# Fitting a nanobody to the RelE toxin

A tryptophan sits on a helix of our target, in a site where leucines and a phenylalanine meet several lysines and a β-strand. That target is the bacterial toxin of the Qin prophage RelE-RelB toxin-antitoxin system, and our binder is a 112-residue nanobody.

Here is the toxin: MTYKLSFHPKALEEWNNLDNRIKKRFKKKLAERLDNPHVPKSKLHGDLSHCYKIKLLKDGYRLVYQVNENSVTVMVVAVGQRDKSKAYEAAIKRLK

And here is the starting nanobody: EVQLVESGGGLVQAGGSLRLSCVASGIDSRYFTMAWYRQPPGNERDWVATILVDGTYYADSVKGRFTVSRDNAKNTLYLQMNSLEPEDTATYYCWDNWHEIWGQGTLVTVSS

Here is the predicted structure of the unmutated complex.
Amino acid sequence: MTYKLSFHPKALEEWNNLDNRIKKRFKKKLAERLDNPHVPKSKLHGDLSHCYKIKLLKDGYRLVYQVNENSVTVMVVAVGQRDKSKAYEAAIKRLK
Amino acid sequence: EVQLVESGGGLVQAGGSLRLSCVASGIDSRYFTMAWYRQPPGNERDWVATILVDGTYYADSVKGRFTVSRDNAKNTLYLQMNSLEPEDTATYYCWDNWHEIWGQGTLVTVSS
């Protein structure tokens, strides 16, 4: 892994509450992002313009992460089931 | 193979102090979120403290008394426990969040 992996405290709680099957799917995608976190197609905009998303389309889950180049760290900001904008709203609130 | 080995547990009187160690092998613990949990006799495993890459967090019941730290040179995490109370009696476990690996645990007994 090139980047260190960190969590916002509330995102860590959400991560720990994920079903093991979902967590395993996210781990595979996160491992790829920790080698190369700047994925243009996954980049978010507006209040989350420094963030990226990972979607588990068939499972209906979404994860938001922020990249800090100074500390070479990917921080998971929110993770949860796809419910319109709840994960994005949570991420916006947590990054203020 | 990732392994976590706790040590430093024992019998201590109320008000005393104890430092637990968790030696990691097979990983560079700097890259991952690590935590301490404890299991009081006959109870569920409770969260105690988390050490992230960029911060530390504590359960309300231990704030101000317990401190987590990391020695990167030794690939070791510490739990410094001060002002111990009988309610702190438990087996203490080190946890690697990414690999989902527990240590074997170290017993802490706080006598009144």

Every structure, and every verdict that binding rises, falls or stays put, is computed rather than measured. Each mutant is built on the best design so far, which we call the reference, and compared with it. Mutations are always in the nanobody, whose binding loops are CDR1, CDR2 and CDR3.

## 1. Y57→L

We begin in CDR2, where Y57 rests against toxin P9. The leucine form is predicted to perform far better than the starting design, and it becomes the reference.

Leucine keeps that contact, while nanobody L52 loses toxin F7. A smaller side chain may fit the proline ring better, though the contacts hardly explain so large a gain.

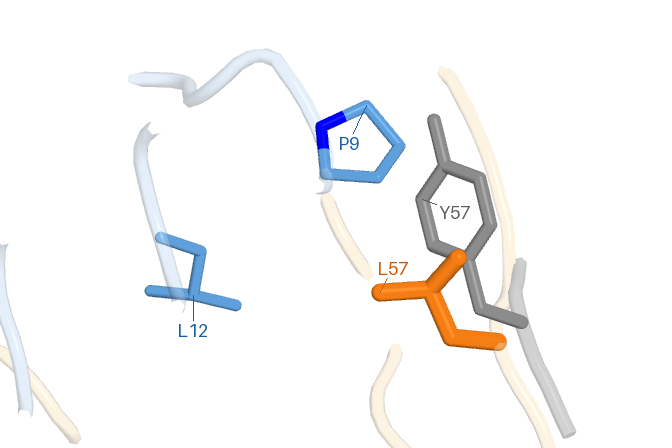
Y57→L beside toxin P9 and L12, with the old side chain gray, the new one orange and toxin residues blue. Dashes in these pictures mark polar contacts in a single prediction; some don't hold up in repeat predictions, and the text doesn't count them.

## 2. E100→G

In CDR3, E100 forms a salt bridge with toxin K23. Following its mutation to glycine, we expect the nanobody to bind far less tightly, so the reference stands.

Glycine makes no lasting contact. The likely cost is the loss of a negative charge beside a lysine-rich helix.

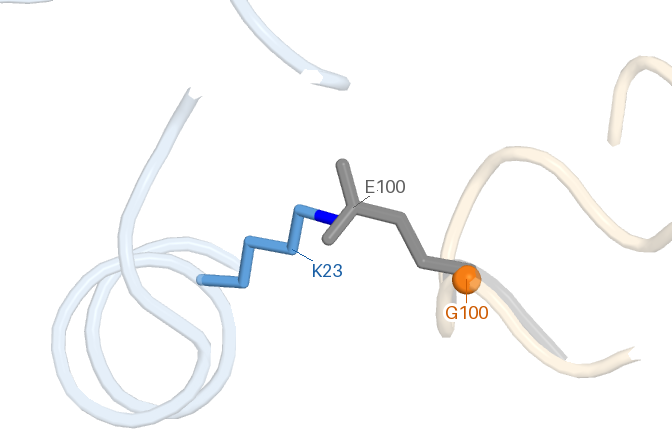
E100→G near toxin K23, with the old binder laid onto the new pose.

## 3. Y31→M

Y31, in CDR1, touches toxin Y3 and K4, and its backbone hydrogen-bonds to that of toxin L5. For the methionine mutant, predicted affinity holds steady, and we keep the reference.

Methionine meets toxin T2 and K4, and nanobody W98 picks up toxin A31. The backbone bond, which needs no ring, survives, and that may explain the tolerance.

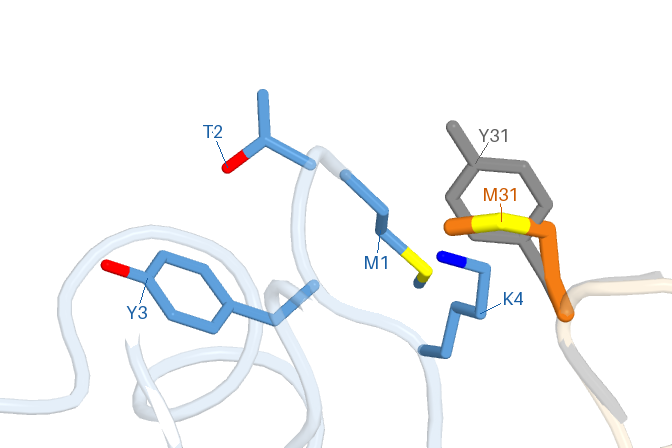
Y31→M beside toxin M1, T2, Y3 and K4.

## 4. Y31→T and N97→H

Now the same tyrosine changes along with CDR3's N97, which hydrogen-bonds to toxin N16. The computed verdict is an impaired binder, and neither mutation stays.

Histidine keeps the bond and adds toxin L12. Threonine touches toxin L5, but the backbone bond passes to nanobody R30, which also meets toxin T2 and L34. Lost bulk at 31 could be responsible, but so could the histidine.

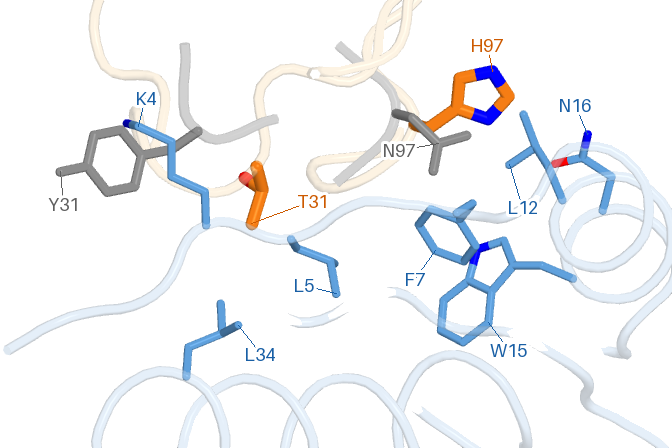
Y31→T and N97→H among toxin L5, L12, N16 and L34.

## 5. Y31→F

Suppose Y31, lying against toxin Y3 and K4, loses only its hydroxyl. The thing to know is that this leaves the modelled interaction about as strong as before, so tyrosine stays.

Phenylalanine retains the old contacts and adds toxin T2. The hydroxyl appears dispensable here.

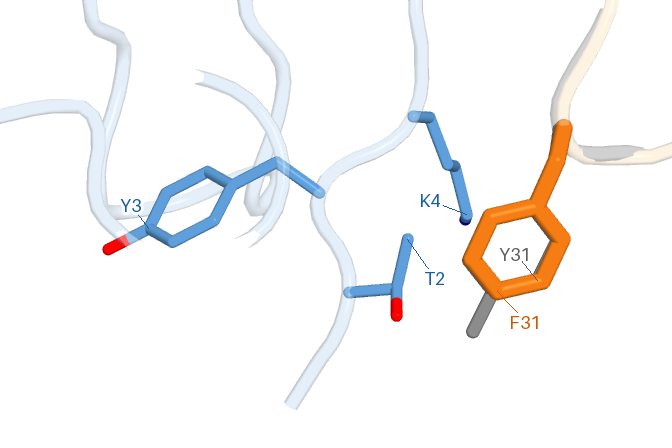
Y31→F beside toxin T2, Y3 and K4.

## 6. S29→P and R30→K

Earlier in CDR1, S29 has no stable partner and R30 only grazes toxin K4. This double mutant is predicted to perform better than the reference, and replaces it.

The proline has no stable partner either, but K30 meets toxin T2 and L34 and takes over the backbone bond to toxin L5. Nanobody Y31 moves from toxin Y3 and K4 to L5 and L34, and nanobody E100 gains a salt bridge to toxin K27. The pair seems to reseat the loop against a more hydrophobic patch.

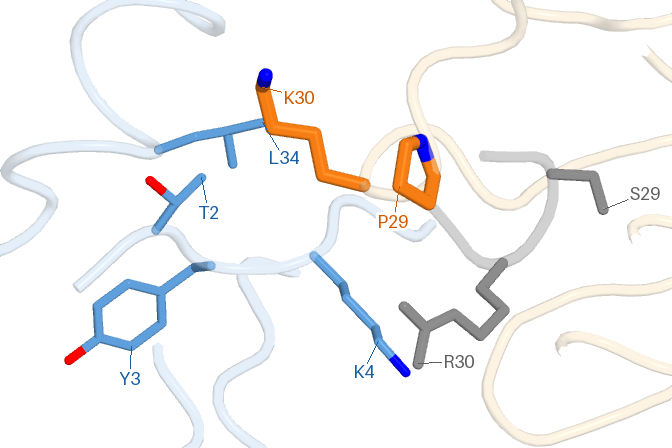
S29→P and R30→K near toxin T2, K4 and L34, with the old binder laid onto the new pose.

## 7. T33→A and L52→Y

T33 in CDR1 touches toxin L12, and L52 in CDR2 now touches toxin P9. After both mutations, the nanobody is expected to bind far less tightly, and we discard them.

Alanine holds no contact, and tyrosine lies against toxin L12. Nanobody V53 and W98 lose their packing against toxin S6 and L30, respectively. The fit seems broadly disturbed, though we cannot blame either mutation alone.

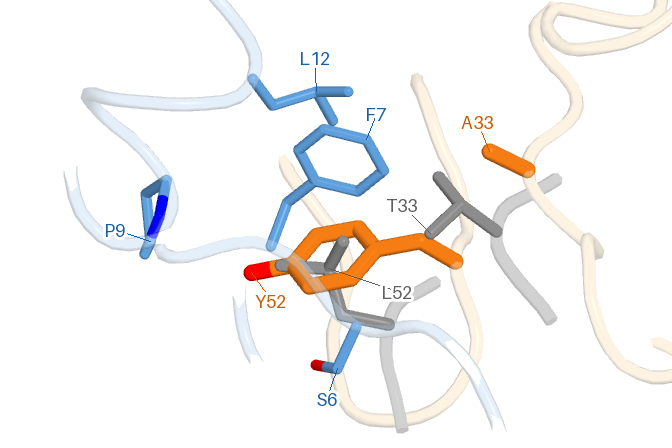
T33→A and L52→Y among toxin S6, F7, P9 and L12.

## 8. F32→Y and T33→G

F32 leans on toxin K4, and its neighbor T33 on toxin L12. For this mutant, predicted affinity declines steeply, and the reference stands.

Tyrosine merely brushes toxin L5, and glycine has no steady partner. Nanobody L52 regains toxin F7, but V53 and W98 lose packing against toxin S6 and W15, respectively. Trimming position 33 is a suspect shared with the previous mutant.

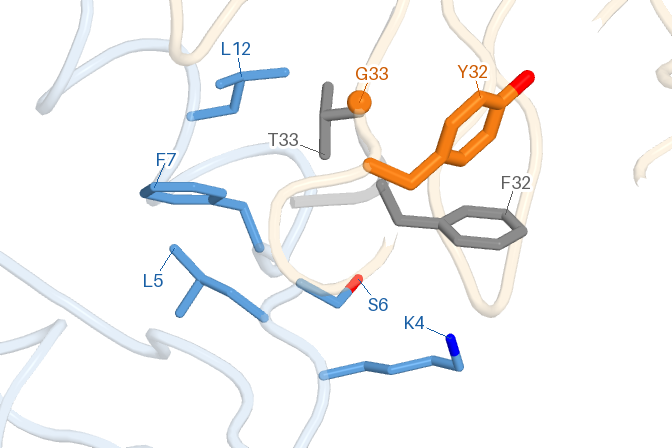
F32→Y and T33→G near toxin K4, L5, F7 and L12.

## 9. F32→P and V53→A

F32 still touches toxin K4, while V53 in CDR2 lies against toxin S6 and makes a backbone hydrogen bond to it. The computed verdict is an improved binder, our new reference.

Proline keeps toxin K4, alanine only skims the strand, and nanobody T33 loses toxin L12. The contacts don't explain the gain; perhaps proline steadies the loop's shape.

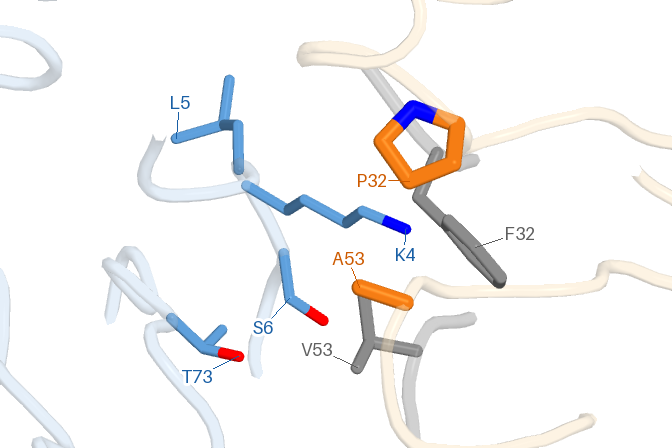
F32→P and V53→A beside toxin K4, L5, S6 and T73.

## 10. Y31→G and N97→L

Y31 now sits against toxin L5 and L34, and N97 still bonds to toxin N16. What matters about this pair is that it greatly weakens the predicted interaction, so we drop it.

Glycine scarcely reaches toxin L5. Leucine trades the hydrogen bond for toxin F7 and W15, and nanobody W98 loses that tryptophan. From this mutant alone, either mutation could be responsible.

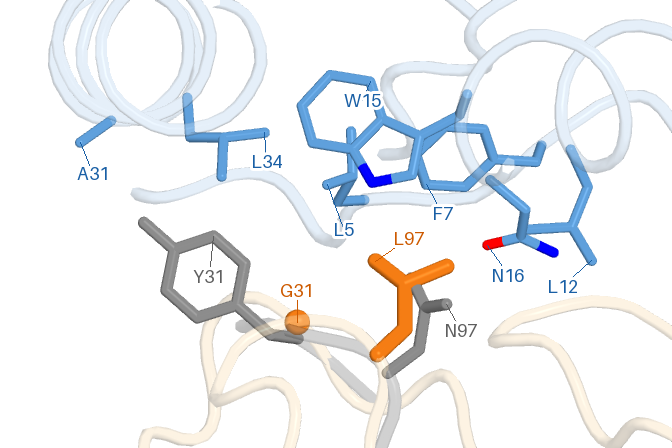
Y31→G and N97→L among toxin L5, F7, W15, N16 and L34.

## 11. N97→L

Now only N97, the partner of toxin N16, changes. The leucine form performs on a par with the reference in the prediction, and asparagine stays.

Leucine again meets toxin F7 and W15. That hydrophobic contact may offset the lost hydrogen bond, along with nanobody W98's loss of toxin W15 and nanobody E100's loss of toxin K23. The previous drop therefore points to Y31→G, probably through lost packing.

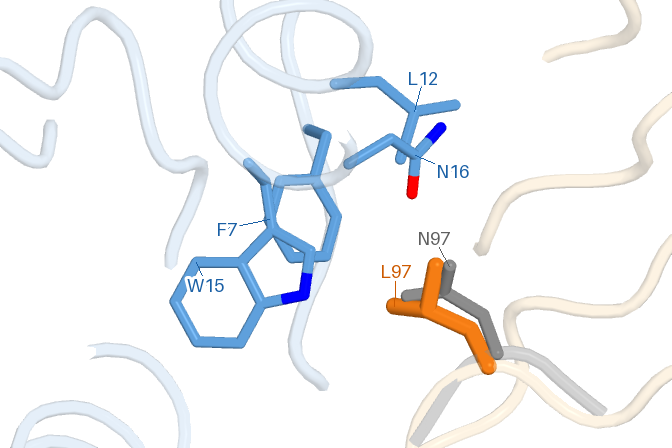
N97→L among toxin F7, L12, W15 and N16.

## 12. D54→E and L57→H

Back in CDR2, D54 hydrogen-bonds to toxin S6 and L57 covers toxin P9. With both mutations, we expect binding about as tight as that of the reference, which we keep.

Both contacts survive, and nanobody T33 regains toxin L12. Each new side chain apparently does its predecessor's job.

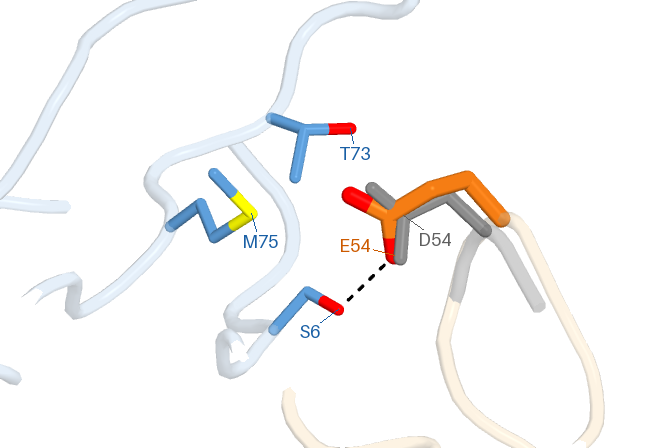
D54→E near toxin S6, T73 and M75.

## 13. T50→R and E100→D

T50 in CDR2 just brushes toxin L12, while E100 forms salt bridges with toxin K23 and K27. For this mutant, computed affinity declines, and the reference stands.

Arginine and nanobody T33 both settle against toxin L12, but aspartate loses the bridges and only grazes toxin N20. The shorter acid probably cannot reach the lysines, although the arginine may also cost something.

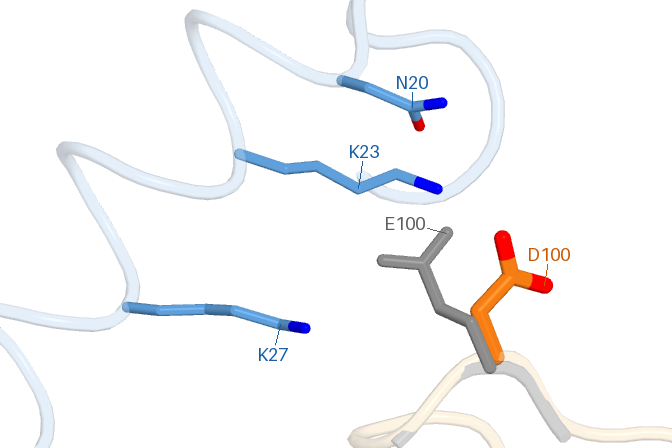
E100→D near toxin N20, K23 and K27.

## 14. K30→R and P32→Y

K30 touches toxin T2 and L34 and pairs with the backbone of toxin L5; P32 touches toxin K4. The predicted verdict is an impaired binder, which we set aside.

Those contacts all persist. Arginine adds a salt bridge to toxin D35, and tyrosine a backbone bond to toxin L5. Further contacts form elsewhere, although nanobody D54 loses its bond to toxin S6. That loss, or the loss of proline's rigidity, may outweigh the additions.

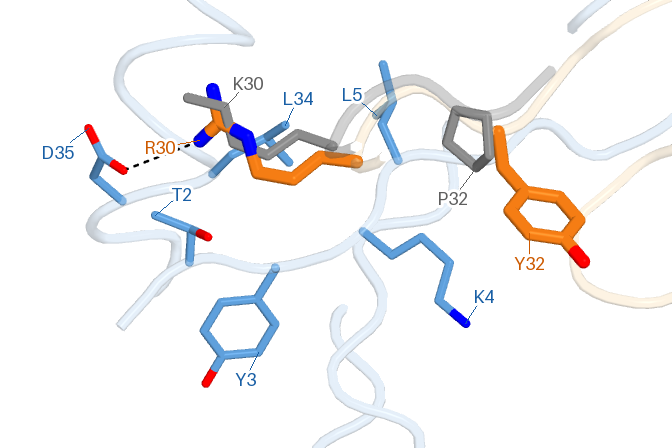
K30→R and P32→Y among toxin T2, K4, L5, L34 and D35.

## 15. K30→R and A53→V

K30, against toxin T2 and L34, now changes with A53, which skims toxin K4, L5 and S6. The thing to know is that predicted binding is essentially unchanged, and so the reference stays.

Arginine again bridges to toxin D35, and valine restores the packing and backbone bond at toxin S6. Unless their effects cancel, this suggests that position 32 drives the outcomes of mutants 9 and 14.

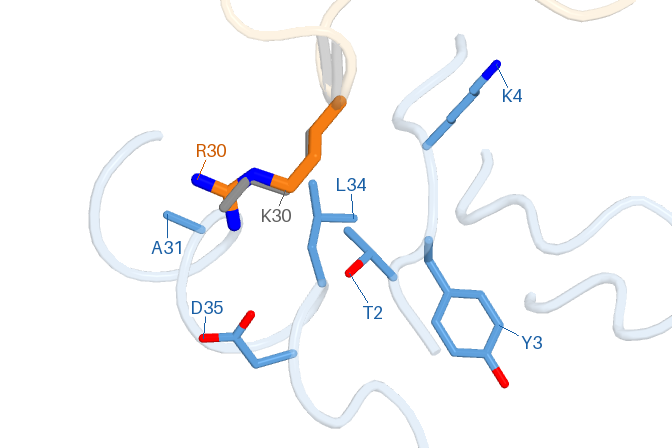
K30→R near toxin T2, L34 and D35.

## 16. A53→Y and N97→A

A53 lightly touches the toxin's strand, and N97 bonds to toxin N16. This form is predicted to perform far worse than the reference, and is not kept.

Tyrosine reaches toxin K4 and T73, and nanobody L52 gains toxin F7. Alanine, unlike leucine earlier, offers nothing in exchange for the hydrogen bond. That may explain the drop, as may crowding at 53.

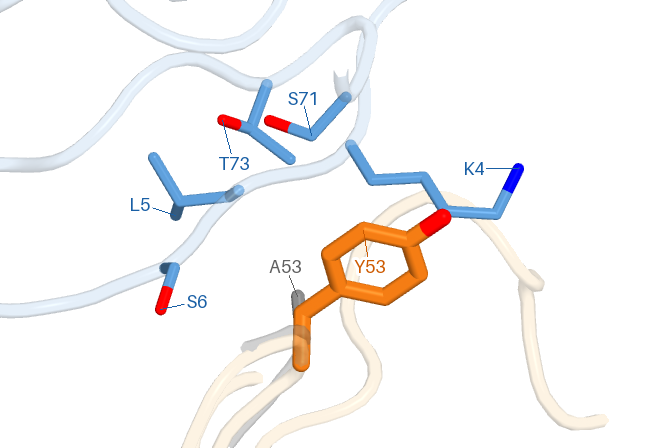
A53→Y beside toxin K4, S6 and T73.

## 17. T33→S and L57→W

In this reference T33 only grazes toxin L5 and F7, while L57 rests on toxin P9. Following these mutations, the nanobody is expected to bind less tightly, so neither stays.

Serine remains in slight contact and tryptophan still meets toxin P9, so the contacts say little. A large ring at 57 and a trimmed side chain at 33 are both plausible costs.

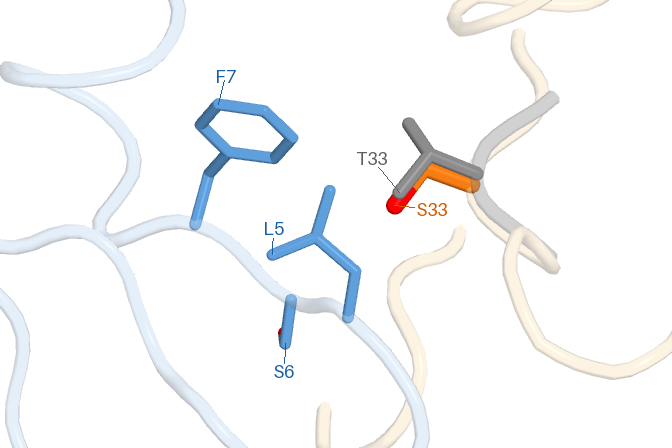
T33→S beside toxin L5, S6 and F7.

## 18. P29→E and L52→F

P29 is at the fringe of toxin K4, and L52 lightly touches toxin S6, F7 and L12. For this mutant, predicted affinity holds steady, and we keep the reference.

Glutamate stays peripheral, while phenylalanine nestles against toxin F7, P9 and L12. The added packing brings no evident net benefit.

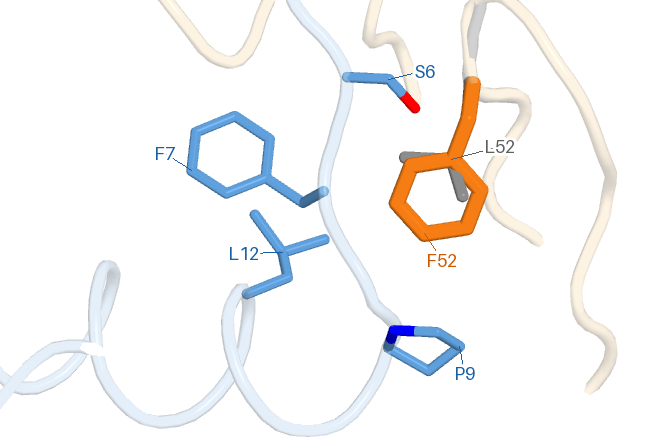
L52→F among toxin S6, F7, P9 and L12.

## What the toxin wants from a binder

The best design overall is mutant 9, predicted to bind far better than the start. It carries S29→P, R30→K, F32→P, V53→A and Y57→L.

Here is its sequence: EVQLVESGGGLVQAGGSLRLSCVASGIDPKYPTMAWYRQPPGNERDWVATILADGTLYADSVKGRFTVSRDNAKNTLYLQMNSLEPEDTATYYCWDNWHEIWGQGTLVTVSS

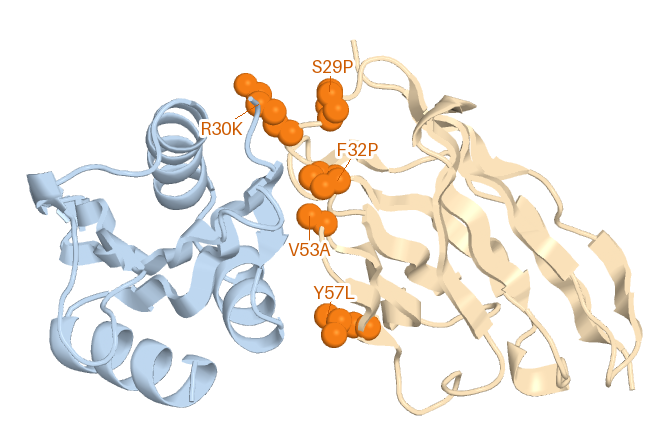
The whole final complex, with the toxin pale blue, the nanobody pale orange and the side chains that differ from the start as orange spheres.

In CDR1, the predictions favor backbone pairing with toxin L5, a long side chain such as lysine at 30, and a bulky hydrophobic one at 31, beside toxin L5 and L34. Prolines at 29 and 32 accompany gains, though neither is tested alone. In CDR2, they favor an acid at 54 bonding to toxin S6 and a medium-sized residue such as leucine at 57, against toxin P9.

In CDR3, W98 is never mutated, but the confidently modelled interface places it against toxin L5, W15, K27 and L30. The predictions accept either a hydrogen bond or hydrophobic packing from position 97, and favor glutamate at 100, within reach of toxin K23 and K27.

They argue against glycine at 31 or 100 and large rings at 57. With less certainty, since these mutations come in pairs, they also disfavor tyrosine at 32, anything smaller than threonine at 33, alanine at 97 and aspartate at 100. And extra contacts, by themselves, do not promise tighter predicted binding.